Mutating a minibinder against a hemerythrin family protein

The target is a hemerythrin family protein from Desulfomicrobiaceae.

Target sequence: MLQSFPVEWEPHFATGIPSVDEQHQKLIAILNDLAATVEAGPTHKQLLDIVAQLADYAQYHFADEERIMEAMDYAEMDEHRLEHQTFINQIELFDLDAILATEGLAAEMLHYLKTWLCDHILGIDQRLGQAWARHHATGREAT

Starting binder sequence: SIRMELRYLYFYFSKKLFKRARRIIKDLEDLDDDDDDDDERRRLIKKLRKIVKILRFNQKQFFFLIKNPDKLTKESIDKFAEIFDDLISQ

All structures and binding effects described here are computed predictions, not measurements.

The first trial changes binder phenylalanine 18 to tyrosine and arginine 56 to threonine. The phenylalanine lies against target Asn89, Glu92, Leu93 and Leu96, and the arginine forms salt bridges with target Asp97 and Glu108. The variant is predicted to bind far more weakly than the template, meaning the best design so far. It has no reliable placement on the target. Lost charge pairing and a hydroxyl near the leucines could both contribute.

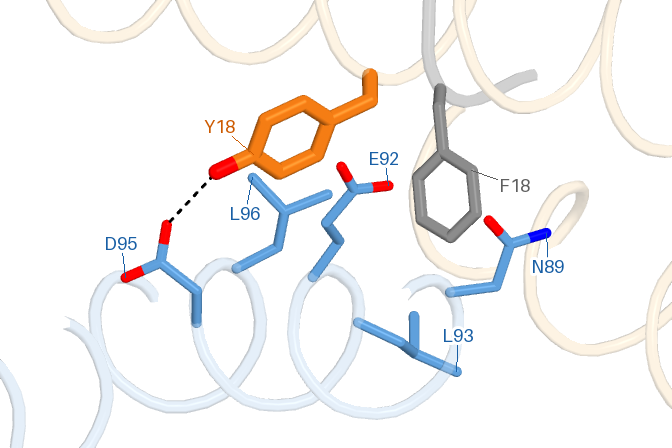
Phenylalanine 18 to tyrosine near target Glu92, Leu93 and Leu96, with the old side chain gray, the new one orange and target residues blue. Each close-up shows one of several predicted models, with close polar atoms joined by dashes; a bond that most other predictions lack is treated as absent in the text.

Trial 2 changes arginine 3 to histidine, serine 14 to glycine and arginine 56 to methionine. Originally these respectively pair with target Glu79, graze Asn89, and bridge Asp97 and Glu108. The combination underperforms badly in silico, with no dependable bound structure. Methionine is long but uncharged, so missing salt bridges are again a plausible cause.

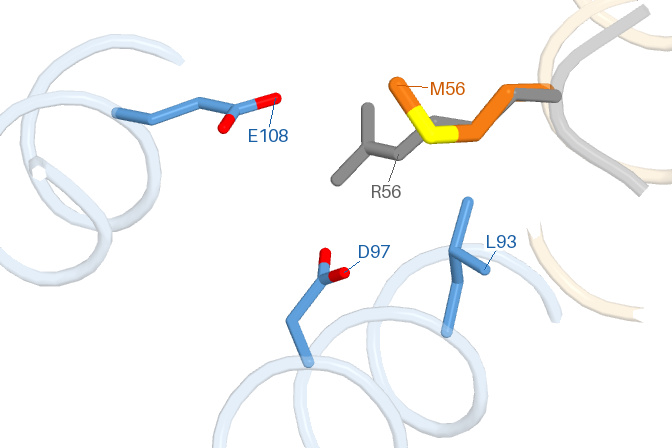
Arginine 56 to methionine, overlaid on the template's pose, near target Asp97 and Glu108.

Trial 3 takes arginine 7 to lysine, phenylalanine 18 to methionine and phenylalanine 63 to glutamate. The arginine contacts target Leu82 and Glu83, while the rings cover the Leu93 patch and Thr86, respectively. These mutations are expected to hurt greatly. Lysine loses the Glu83 salt bridge, methionine loses Asn89, and glutamate finds no lasting partner. Removing two rings probably thins the packing.

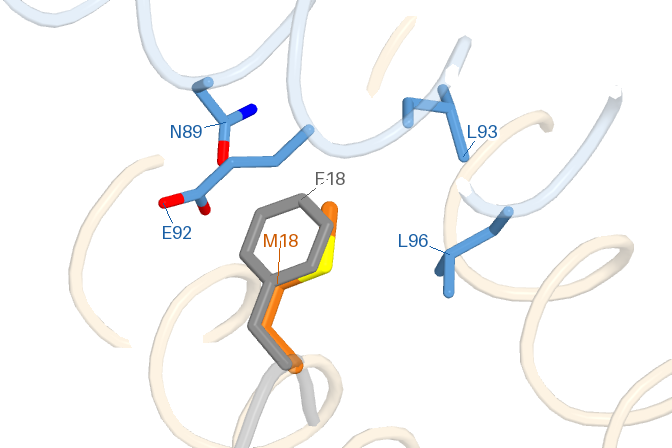
Phenylalanine 18 to methionine beside target Asn89, Leu93 and Leu96.

Trial 4 changes alanine 21 to proline, where the binder meets target Leu96, and arginine 56 to histidine, opposite target Asp97 and Glu108. By the model, this variant is much less likely to bind. No credible complex emerges. Proline may distort the first helix, and histidine is probably too short and too seldom charged to replace arginine.

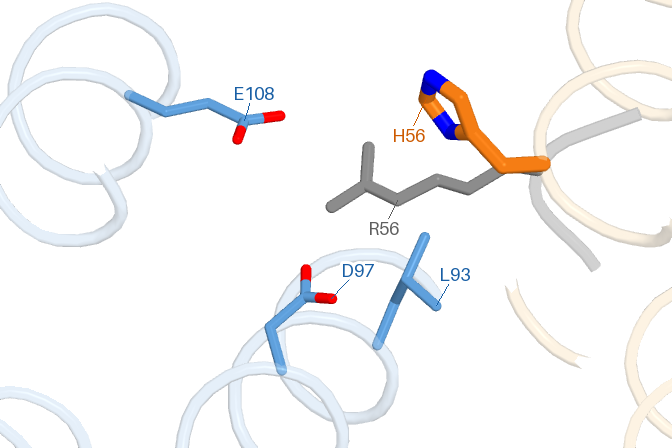
Arginine 56 to histidine, overlaid on the template's pose, near target Asp97 and Glu108.

In trial 5, the mutations are leucine 48 to lysine and arginine 56 to leucine. The original leucine rests on target Leu100, and the arginine holds the same acidic pair. Predicted binding is sharply diminished, and the binder's placement is uncertain. The chemistry seems reversed, with charge facing a hydrophobic spot and hydrocarbon facing acids.

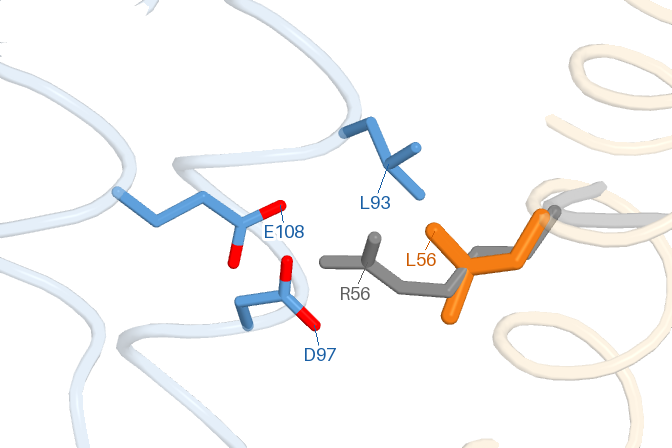
Arginine 56 to leucine, overlaid on the template's pose, near target Asp97 and Glu108.

Trial 6 changes phenylalanine 11 to tyrosine and phenylalanine 63 to arginine. The first ring spans target Leu82, Gln85, Thr86 and Asn89, and the second meets Thr86. The pair underperforms in silico. Tyrosine retains only Gln85, while arginine hydrogen bonds to target Gln90, apparently too little to repay the lost packing.

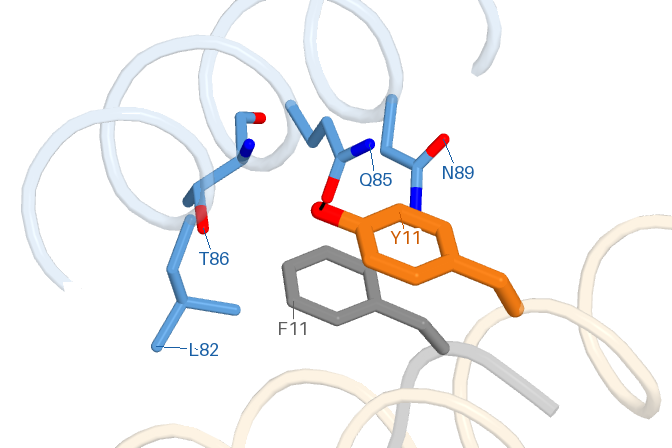
Phenylalanine 11 to tyrosine beside target Leu82, Gln85, Thr86 and Asn89.

Trial 7 takes isoleucine 25 to valine, against target Ile99, and isoleucine 51 to threonine, which starts without a stable target contact. This design is predicted to bind more tightly and becomes the template. Valine still meets Ile99, threonine stays off the target, and binder Phe63 loses target Thr86. These contacts do not explain the gain.

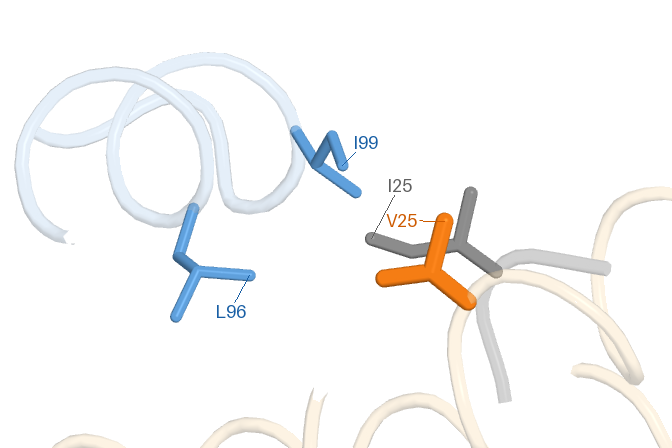
Isoleucine 25 to valine near target Leu96 and Ile99.

Trial 8 changes arginine 7 to asparagine, phenylalanine 18 to lysine and isoleucine 45 to methionine. In this template the arginine reaches target Glu79, Leu82 and Glu83, the ring covers the Leu93 patch, and the isoleucine meets Leu100. Much weaker binding is predicted. Asparagine only brushes Leu82, and methionine keeps Leu100. Lysine hydrogen bonds to target Asn89 and pairs with Glu92 but leaves Leu93 and Leu96, suggesting that polar links cannot replace hydrophobic cover here.

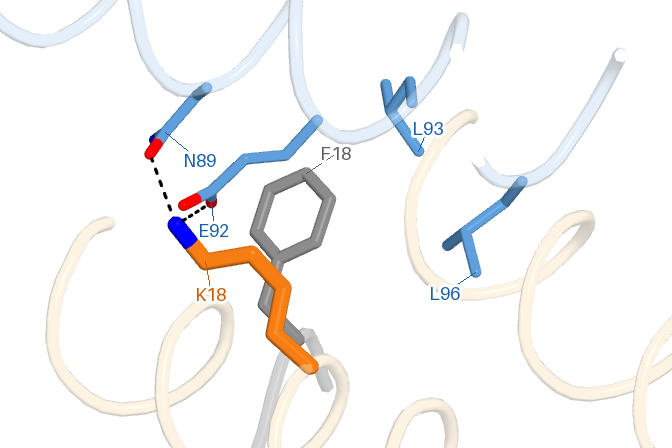
Phenylalanine 18 to lysine beside target Asn89, Glu92, Leu93 and Leu96.

Trial 9 combines serine 14 to glycine, alanine 21 to leucine and leucine 48 to asparagine. The serine hydrogen bonds to target Asn89, while the others touch Leu96 and Leu100, respectively. The set is expected to hurt severely, and no trustworthy pose results. Glycine may loosen the helix, leucine may crowd a tight space, and asparagine suits a hydrophobic partner poorly.

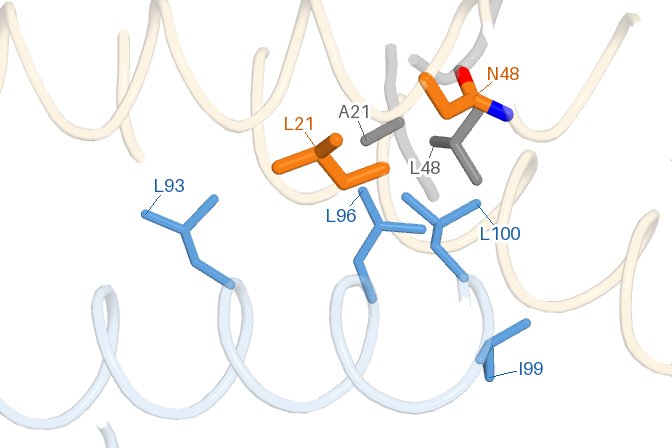
Leucine 48 to asparagine and alanine 21 to leucine near target Leu96 and Leu100.

Trial 10 changes tyrosine 10 to arginine, leucine 55 to arginine and arginine 56 to asparagine. The tyrosine skims target Asn89, and the other two lie against Leu93, with the arginine also bridging Asp97 and Glu108. The model finds binding far less likely and cannot settle on a complex. Charge beside Leu93 and loss of the salt bridges are both reasonable suspects.

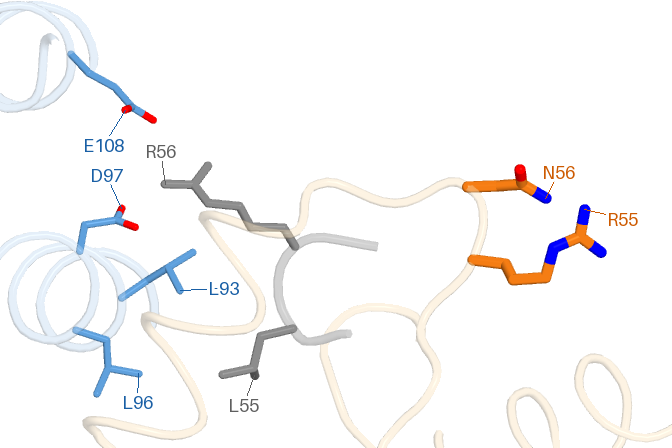
Arginine 56 to asparagine and leucine 55 to arginine, overlaid on the template's pose, near target Leu93 and Asp97.

Trial 11 takes phenylalanine 18 to tyrosine, alanine 21 to glycine and isoleucine 45 to glycine. The first two share target Leu96, and the third touches Leu100. The variant is predicted to bind more weakly. Tyrosine hydrogen bonds to target Asp95 but leaves Asn89 and Leu93, and binder Arg22 switches from target Glu92 to Asp95. The glycines make little or no contact, so reduced hydrophobic packing is a likely cause.

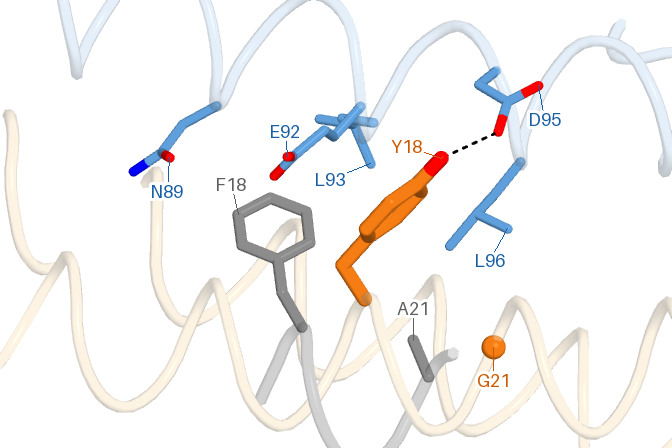
Phenylalanine 18 to tyrosine and alanine 21 to glycine near target Leu93, Asp95 and Leu96.

Trial 12 changes arginine 7 to glycine, arginine 56 to lysine and isoleucine 66 to arginine. The first arginine contacts target Glu79, Leu82 and Glu83, the second contacts Leu93, Asp97 and Glu108, and the isoleucine has no regular partner. The design outperforms the template in silico, and all three mutations carry forward. Glycine gives up its position's salt bridges, but the new arginine takes over Glu83, and lysine keeps Leu93 and Asp97. Binder Phe62 and Phe63 also settle onto target Thr86. The second helix may be better seated, though no single mutation can be credited.

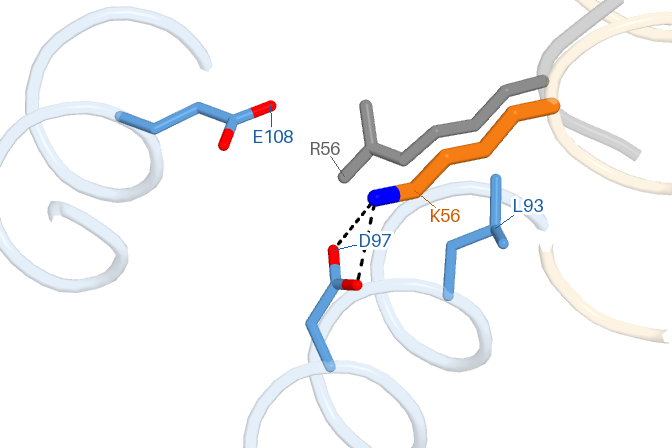
Arginine 56 to lysine near target Leu93, Asp97 and Glu108.

Trial 13 pairs phenylalanine 18 to serine with leucine 48 to asparagine, at positions that together cover target Leu93, Leu96 and Leu100. This is predicted to diminish binding greatly. No convincing pose remains, probably because small polar groups cannot cover that leucine ridge.

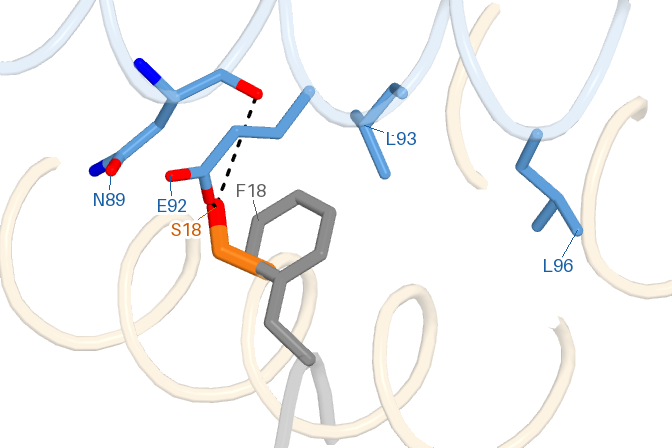
Phenylalanine 18 to serine beside target Leu93 and Leu96.

Trial 14 changes phenylalanine 18 to tyrosine, over the target's Leu93 patch, and glutamine 59 to tyrosine, replacing a hydrogen bond partner of target Gln90. The variant underperforms in silico. Binder Tyr59 preserves that bond and adds packing, but Tyr18 again leaves target Asn89 and Leu93, and the binder's salt bridge to Glu92 disappears. The hydroxyl at position 18 may push the ring out of place.

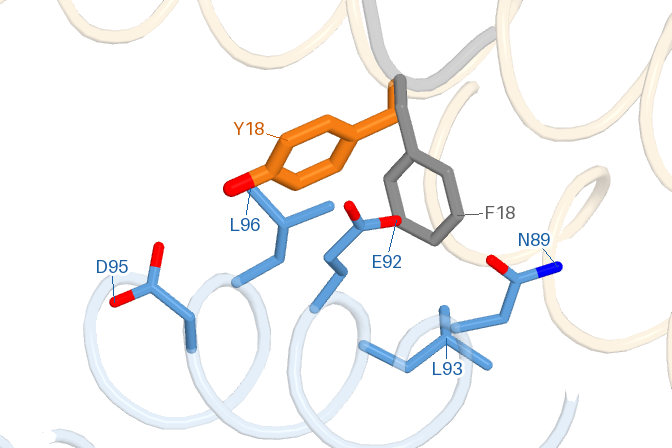
Phenylalanine 18 to tyrosine near target Asn89, Glu92, Leu93 and Leu96.

Trial 15 makes three mutations: tyrosine 10 to methionine, arginine 22 to leucine and arginine 66 to leucine. The tyrosine now hydrogen bonds to target Asn89, and the arginines pair with Glu92 and Glu83, respectively. Binding is expected to be far weaker. None of the replacements stays in contact, and binder Phe11 loses target Leu82 and Thr86. Nonpolar side chains presumably offer these polar partners little.

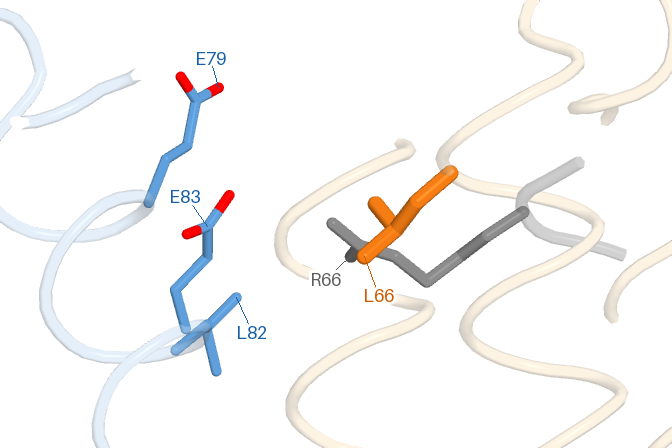
Arginine 66 to leucine near target Glu79, Leu82 and Glu83.

Trial 16 changes leucine 48 to arginine, against target Leu100, and phenylalanine 62 to tyrosine, against target Thr86. By the model, the result is much less likely to bind. Arginine still reaches Leu100, but tyrosine makes only glancing contact, and binder Val25 and Ile45 lose target Ile99 and Leu100, respectively. The charge may disrupt this hydrophobic cluster.

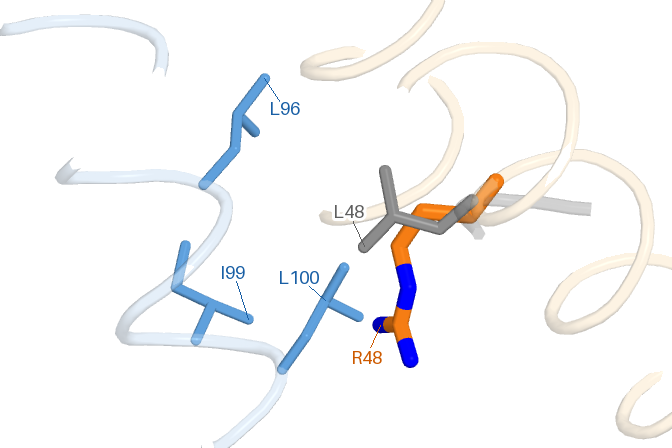
Leucine 48 to arginine near target Leu96, Ile99 and Leu100.

Trial 17 takes methionine 4 to tryptophan, phenylalanine 11 to serine and arginine 22 to threonine. The methionine lies on target Asp78, Glu79 and Leu82, the ring stretches from Leu82 to Asn89, and the arginine pairs with Glu92. Predicted binding is essentially unchanged, and the template stays. Nearly all those contacts vanish, but binder Tyr10 now covers target Leu82 and Thr86, and binder Gln59 meets target Leu93, which may compensate.

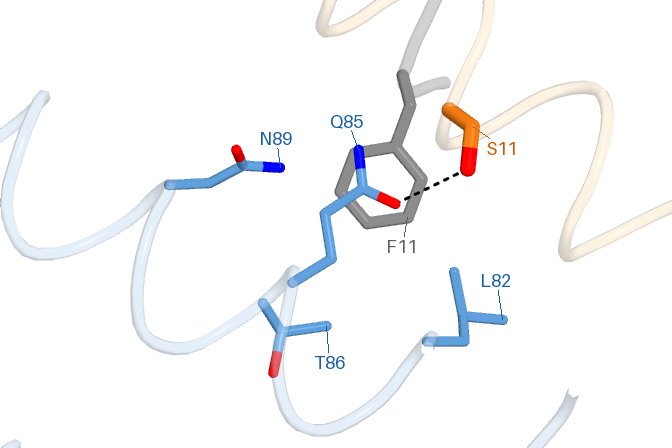
Phenylalanine 11 to serine beside target Leu82, Gln85, Thr86 and Asn89.

Trial 18 changes tyrosine 10 to arginine and phenylalanine 11 to histidine. Both originals contact target Asn89, and the phenylalanine also covers Leu82, Gln85 and Thr86. The mutations are expected to hurt. Arginine hydrogen bonds to Thr86, while histidine keeps only Gln85. A likely difference from the previous trial is that neither position now supplies a hydrophobic ring.

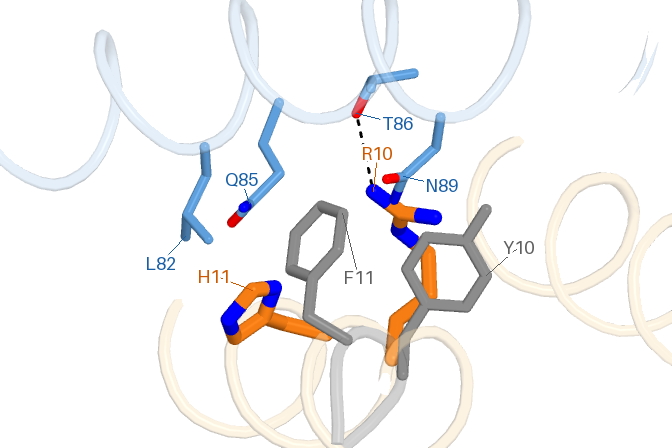
Phenylalanine 11 to histidine and tyrosine 10 to arginine near target Leu82, Gln85 and Thr86.

The best design overall comes from trial 12 and far outperforms the start in silico. It carries arginine 7 to glycine, isoleucine 25 to valine, isoleucine 51 to threonine, arginine 56 to lysine and isoleucine 66 to arginine.

Final binder sequence: SIRMELGYLYFYFSKKLFKRARRIVKDLEDLDDDDDDDDERRRLIKKLRKTVKILKFNQKQFFFLRKNPDKLTKESIDKFAEIFDDLISQ

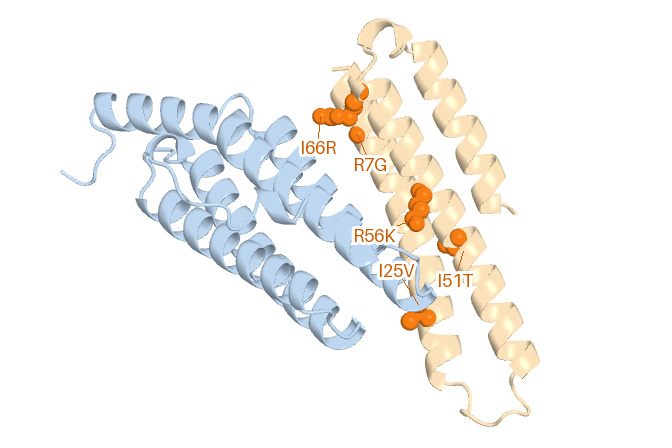
The final complex, with the target pale blue, the binder pale orange and side chains that differ from the start as orange spheres.

Because mutations always came in groups, preferences at single positions are inferences. The predictions favor hydrophobic cover for target Leu93, Leu96, Ile99 and Leu100, supplied by binder Phe18, a small Ala21, and aliphatic side chains at 25, 45, 48, 52 and 55. Around target Leu82 and Thr86 they favor aromatic packing from binder Phe11, Phe62 and Phe63, although Tyr10 may stand in for Phe11.

They also favor positive charge facing the target's acids, especially lysine or arginine at binder position 56 for target Asp97, and probably arginine at 66 for target Glu83. Binder Arg7 and Arg22 appear more replaceable. The changes to avoid are removing the charge at 56, putting polar or charged residues at 48, altering Ala21, and replacing Phe18, even with tyrosine.